The target is a type II toxin-antitoxin system VapC family toxin from Rhizobium.

Target sequence: MKILLDTPVLLWVAADSVELDEPARRLILDDGNDLYFSAASIWEIGLRGASSFDGPPVDVRMLRRGLLDAGYREVPLRSEHAMAVGDFEDLPVDSFARLLLAQARYEGLLLMTAKPGLIAQKAGILPI

Starting nanobody, numbered sequentially along the chain: EVQLVESGGGLVQAGGSLRLSCVASGITSALIAMAWYRQPPGNERDWVATIRIVGTDYADSVKGRFTVSRDNAKNTLYLQMNSLEPEDTATYYCWDRRRKIWGQGTLVTVSS

All structures and binding effects described here are computed, and however plausible, they are not measurements.

## Variant 1: positions 52 and 54

The starting design, the first reference, receives two CDR2 edits: R to E at position 52 and V to M at position 54. R52 hydrogen-bonds to the backbone of target A15 and contacts D16, while V54 shares a backbone hydrogen bond with target A14 and touches V58 and L63.

The variant is inferior by the score, and its placement on the target is uncertain. Glutamate may be repelled by D16, although the longer methionine could also be responsible.

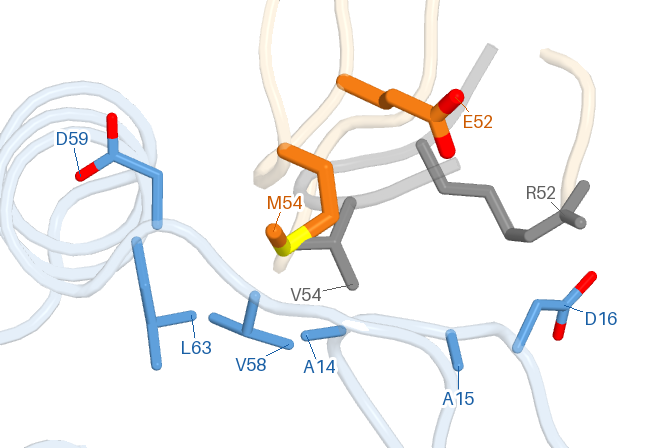
R to E at position 52 and V to M at position 54 near target A14, A15, D16 and L63, with old side chains gray, new ones orange and target residues blue. Only one of the repeated predictions is pictured each time, with dashes for its possible hydrogen bonds; some don't hold up in repeat predictions, and the text doesn't count them.

## Variant 2: positions 29, 32 and 98

The edits are S to R at position 29 and I to L at position 32 in CDR1, with R to M at position 98 in CDR3. S29 grazes target A70 and G71, I32 has no consistent partner, and R98 rests on target L29.

By the score this variant is far superior, and it becomes the reference. Binder R29 hydrogen-bonds to the backbone of target I28, D30 and N33, bonds through its own backbone to D31, and lies against L35. L32 makes only light contacts, while M98 touches target R25 as well as L29. Arginine's ability to reach several backbone carbonyls is a likely benefit, but the credit cannot be divided among the edits.

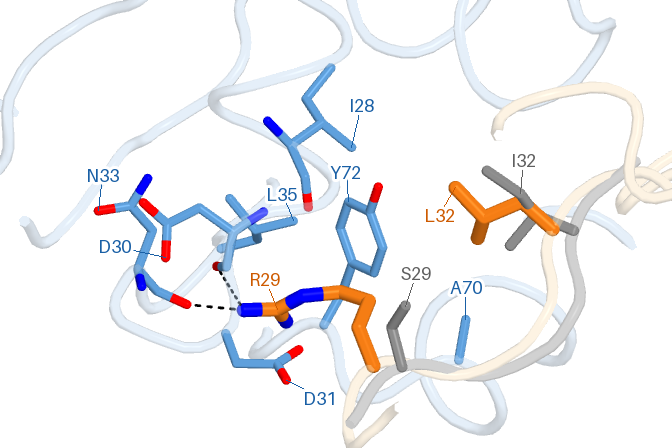
S to R at position 29 and I to L at position 32 near target I28, D30, N33 and L35, with the old binder overlaid on the new pose.

## Variant 3: position 53

The single edit is I to G at position 53, in CDR2. I53 forms a backbone hydrogen bond with target A14 and sits against A14 and G66.

The result is far inferior by the score, with no reliable binding mode. Glycine probably leaves a hydrophobic space unfilled and loosens the loop that pairs with A14.

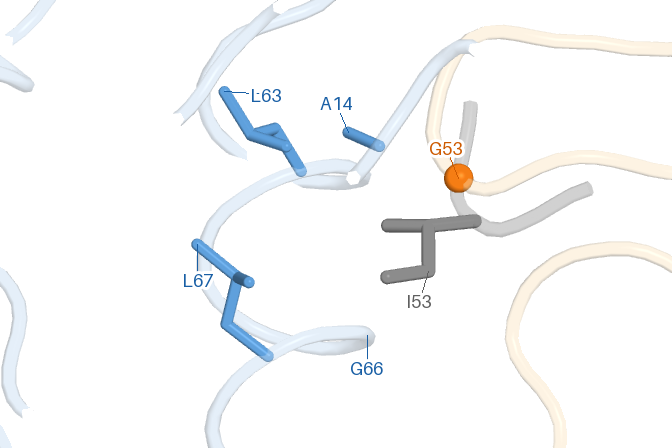
I to G at position 53, beside target A14, L63, G66 and L67.

## Variant 4: positions 30, 32 and 52

This variant combines A to V at position 30, L to V at position 32 and R to K at position 52. In the reference, A30 touches target A70, L32 brushes V13 and nearby residues, and R52 lies against A15 and D16.

The combination proves inferior by the score. V30 adds target D69, V32 settles on V13 and K52 keeps arginine's partners, but R29 loses its backbone bond to D31. These small shifts do not clearly explain the decline.

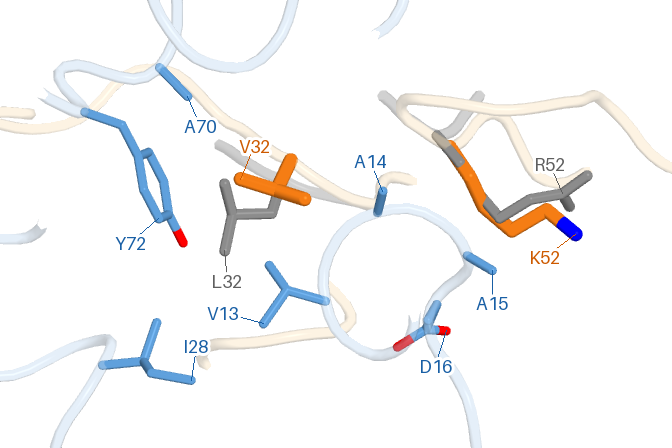
R to K at position 52 and L to V at position 32, with target V13, A15, D16 and A70.

## Variant 5: positions 30 and 52

A to Y at position 30 accompanies R to G at position 52. The old residues contact target A70 and the A15 and D16 pair, respectively.

The score places this variant far below the reference. Y30 hydrogen-bonds to the backbone of target N33 and L35, but G52 has no lasting contact, and binder I53 and V54 lose interactions with A14. The new bonds apparently cannot compensate for a loosened CDR2.

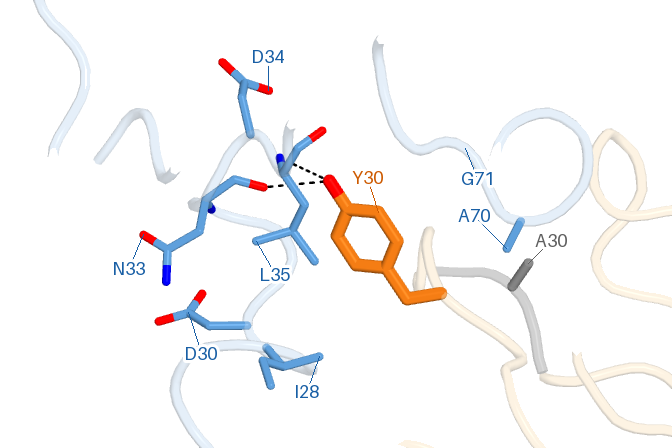
A to Y at position 30, with target N33, L35, A70 and G71.

## Variant 6: positions 29 and 53

Here the edits are R to L at position 29 and I to F at position 53. R29 bonds to the target backbone from I28 to N33, and I53 contacts target A14 and G66.

Far inferior by the score, the variant has no dependable pose. Leucine cannot supply arginine's side-chain hydrogen bonds, and phenylalanine may be too bulky for its site; either could account for the result.

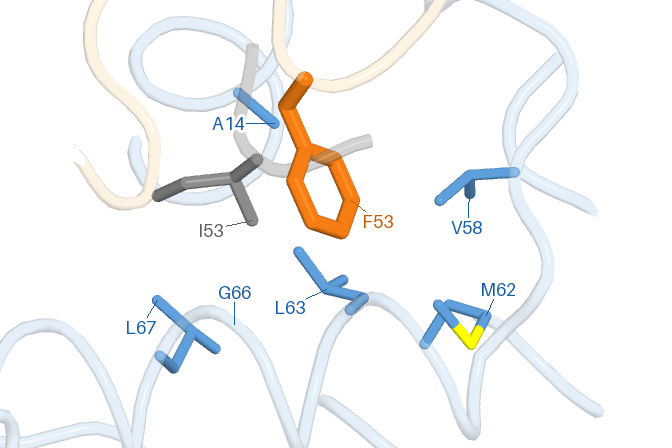
I to F at position 53, among target A14, L63, G66 and L67.

## Variant 7: positions 28 and 99

T to V at position 28 is paired with R to K at position 99. T28 hydrogen-bonds to target D31, and R99 touches target L29.

Relative to the reference, the pair is far inferior by the score. K99 retains its contact, but V28 only skims D31, and binder R29, V54 and M98 each lose an interaction. Valine resembles threonine in shape but lacks its hydroxyl, which may matter beside an aspartate.

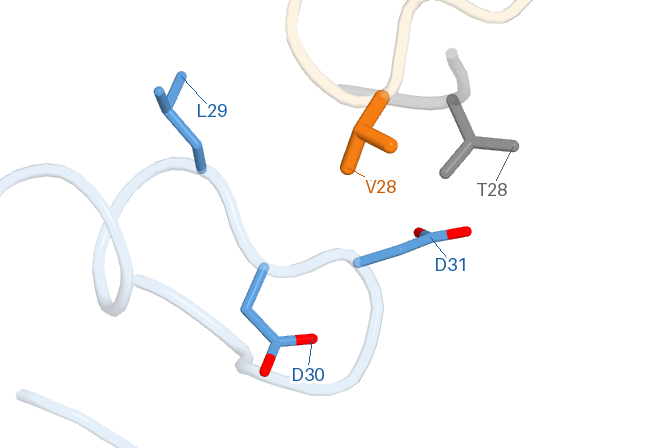
T to V at position 28, next to target L29, D30 and D31.

## Variant 8: positions 28, 32 and 99

The edits are T to H at position 28, L to W at position 32 and R to W at position 99. T28 bonds to target D31, L32 lightly touches the patch around V13, and R99 leans on target L29.

This design is inferior by the score. H28 meets D31 without a hydrogen bond, W32 finds no stable contact, and W99 still touches only L29. The rings seem to add bulk without engaging more of the target.

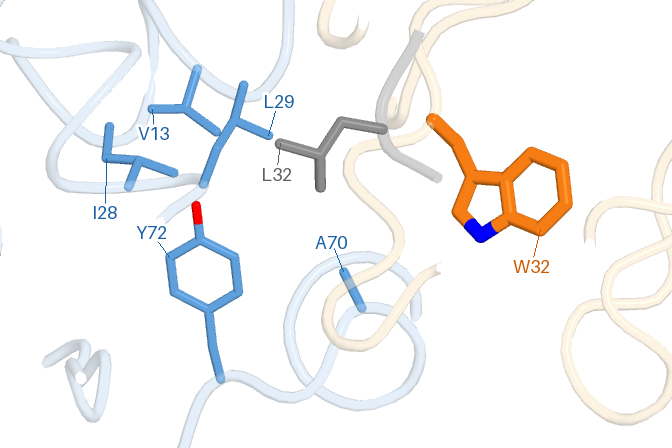
L to W at position 32, facing target V13, I28, A70 and Y72.

## Variant 9: position 30

The only edit is A to G at position 30, where the alanine rests against target A70.

The variant is superior by the score and replaces the reference. G30 forms a backbone-to-backbone hydrogen bond with A70, although R29 gives up its backbone bond to D31. Removing the methyl group probably lets CDR1 approach the end of the target helix more closely.

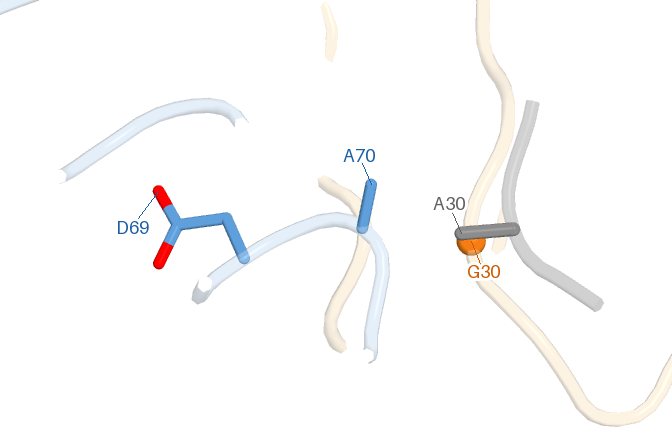
A to G at position 30, beside target D69 and A70.

## Variant 10: positions 26 and 53

G to D at position 26 is combined with I to K at position 53. G26 is in slight contact with target D31, while I53 bonds to the A14 backbone and touches L63 and G66.

The outcome is far inferior by the score, and no trustworthy pose emerges. Lysine would bring a charge into a nonpolar site and aspartate would approach the like-charged D31, so both edits are plausible causes.

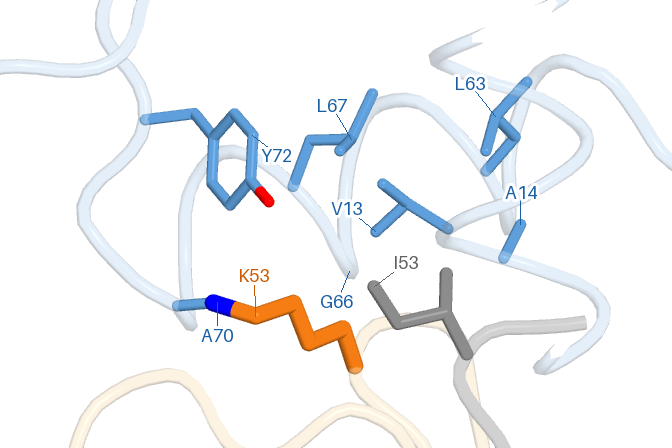
I to K at position 53, surrounded by target A14, L63, G66 and L67.

## Variant 11: positions 54 and 99

The variant carries V to Y at position 54 and R to E at position 99. V54 contacts target A14, A15 and L63, with a backbone bond to A14, and R99 touches target L29.

By the score it is far inferior. Y54 reaches target P56 and V58 but leaves L63, while E99 stays on L29. Binder T28, G30, I53 and Y54 all lose hydrogen bonds, and binder K100 comes near the similarly charged target R25. Such scattered changes suggest that the whole nanobody shifts, perhaps to accommodate the tyrosine.

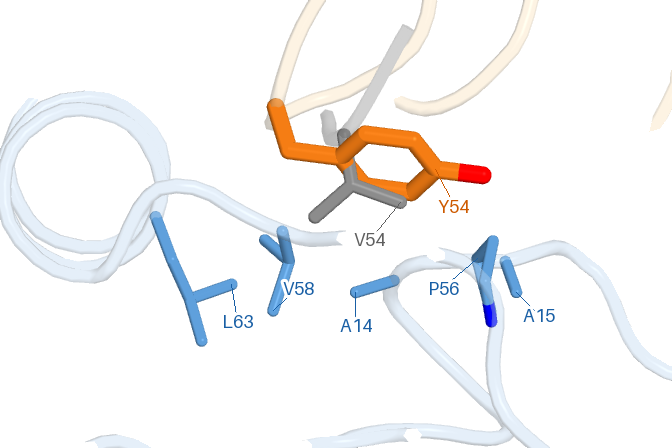
V to Y at position 54, with target A14, P56, V58 and L63.

## Variant 12: positions 53 and 98

The edits are I to L at position 53 and M to W at position 98. I53 lies against target A14, L63 and G66, and M98 against R25 and L29.

Superior by the score, this variant becomes the reference. L53 keeps the backbone bond to A14 and trades L63 for L67. W98 spreads across target V13, L20, R25, I28 and L29 and hydrogen-bonds to D16. An indole suits a broad hydrophobic patch with an acidic edge, which may explain the gain, though leucine could also contribute.

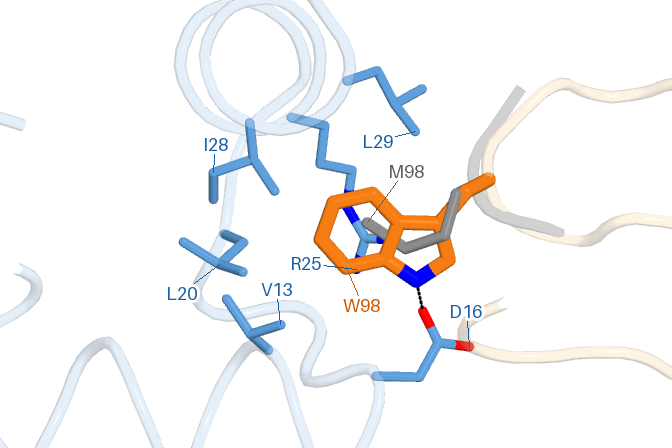
M to W at position 98, with target V13, D16, L20, R25, I28 and L29.

## Variant 13: positions 32, 52 and 98

This variant has L to I at position 32, R to K at position 52 and W to F at position 98. L32 touches target V13, R52 contacts A15 and D16, and W98 covers its hydrophobic patch while bonding to D16.

The set is inferior by the score. I32 adds target Y72 and F98 preserves the packing, but neither F98 nor K52 engages D16. Weaker engagement of this aspartate is a reasonable explanation.

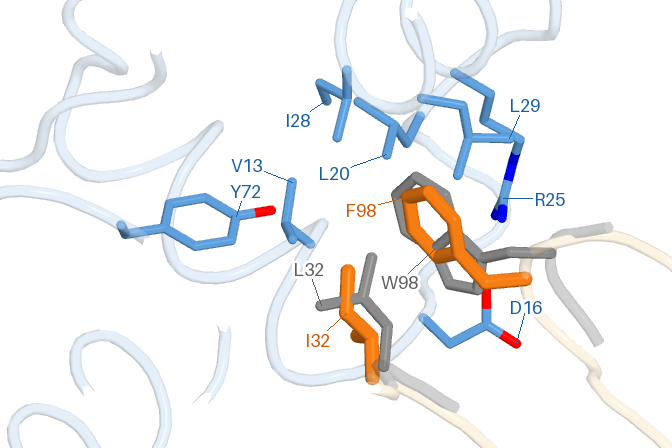
W to F at position 98 and L to I at position 32, near target V13, D16, I28 and Y72.

## Variant 14: positions 31, 54 and 100

The edits are L to I at position 31, V to S at position 54 and K to L at position 100. L31 grazes target A70, V54 contacts A14, A15, V58 and L63, and K100 has no regular partner.

The score shows a far inferior design. Neither I31 nor L100 holds a contact, and binder L32 moves from target V13 to Y72. S54 hydrogen-bonds to the A14 backbone but loses A15, V58 and L63, suggesting that polar bonds do not replace hydrophobic packing here.

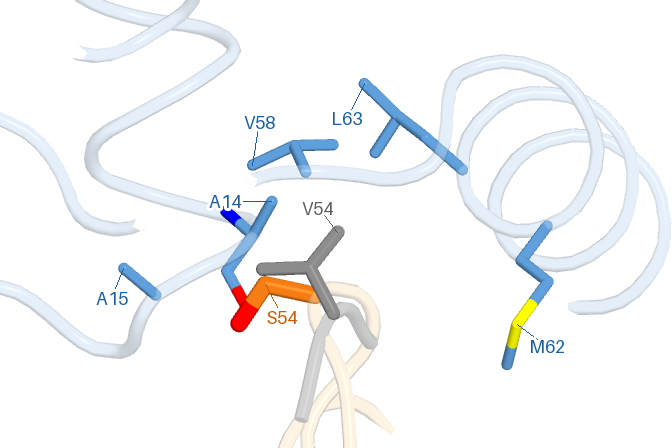
V to S at position 54, with target A14, A15, V58 and L63.

## Variant 15: position 30

The edit is G to D at position 30, where glycine shares a backbone hydrogen bond with target A70.

This one change leaves the design far inferior by the score. D30 of the binder touches A70 without that bond, and V54 loses target V58. A side chain probably obstructs the close approach, and the nearby target D69 may add repulsion.

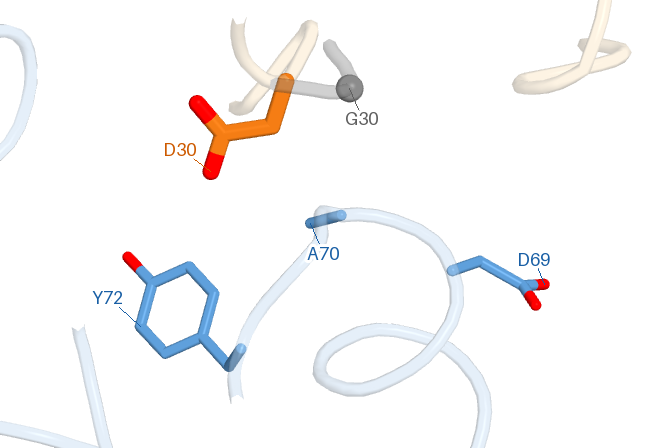
G to D at position 30, near target D69, A70 and Y72.

## Variant 16: positions 29, 52 and 54

R to N at position 29 joins R to K at position 52 and V to L at position 54. R29 bonds to the backbone of target I28, D30 and N33, R52 bonds to that of A15, and V54 contacts A14, A15, V58 and L63.

The variant is inferior by the score. N29 retains only the bond to I28, and K52 loses the bond to A15. L54 keeps most of valine's packing and forms a backbone bond to A14. The shorter reach of the new residues at 29 and 52 is a likely cost.

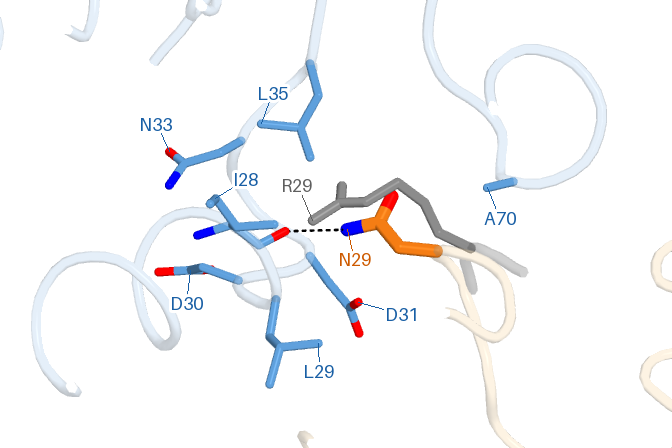
R to N at position 29, with target I28, D30, N33 and L35.

## What the predictions favor

The best design is variant 12, which carries R29, G30, L32, L53 and W98. It is far superior to the start by the score, and its interface is predicted with confidence.

Final sequence: EVQLVESGGGLVQAGGSLRLSCVASGITRGLLAMAWYRQPPGNERDWVATIRLVGTDYADSVKGRFTVSRDNAKNTLYLQMNSLEPEDTATYYCWDRWRKIWGQGTLVTVSS

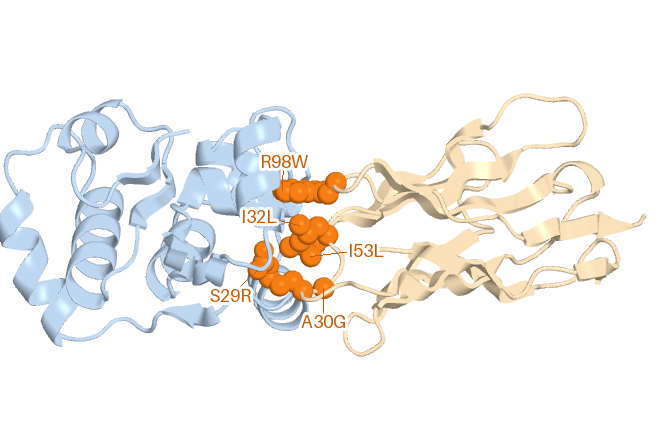
The final complex, with the target pale blue, the binder pale orange and side chains that differ from the start shown as orange spheres.

In CDR1, the predictions favor arginine at 29 to reach the target backbone at I28, D30 and N33, and glycine at 30 to bond with A70. Threonine at 28 suits target D31, and a medium-sized aliphatic residue at 32 suits V13. In CDR2, they favor arginine at 52 beside target A15 and D16, with leucine or isoleucine at 53 and valine at 54 against the nonpolar surface around A14, L63 and L67. In CDR3, R97, which is never edited, forms a salt bridge with D16, while tryptophan at 98 bonds to the same residue and covers the patch around L20, I28 and L29.

The models argue against glycine at 53 and aspartate at 30, each tested alone. On the weaker evidence of combined edits, they also disfavor replacing R29 or R52, aromatic rings at 32, 53 or 54, a charge at 53, and a small polar side chain at 54.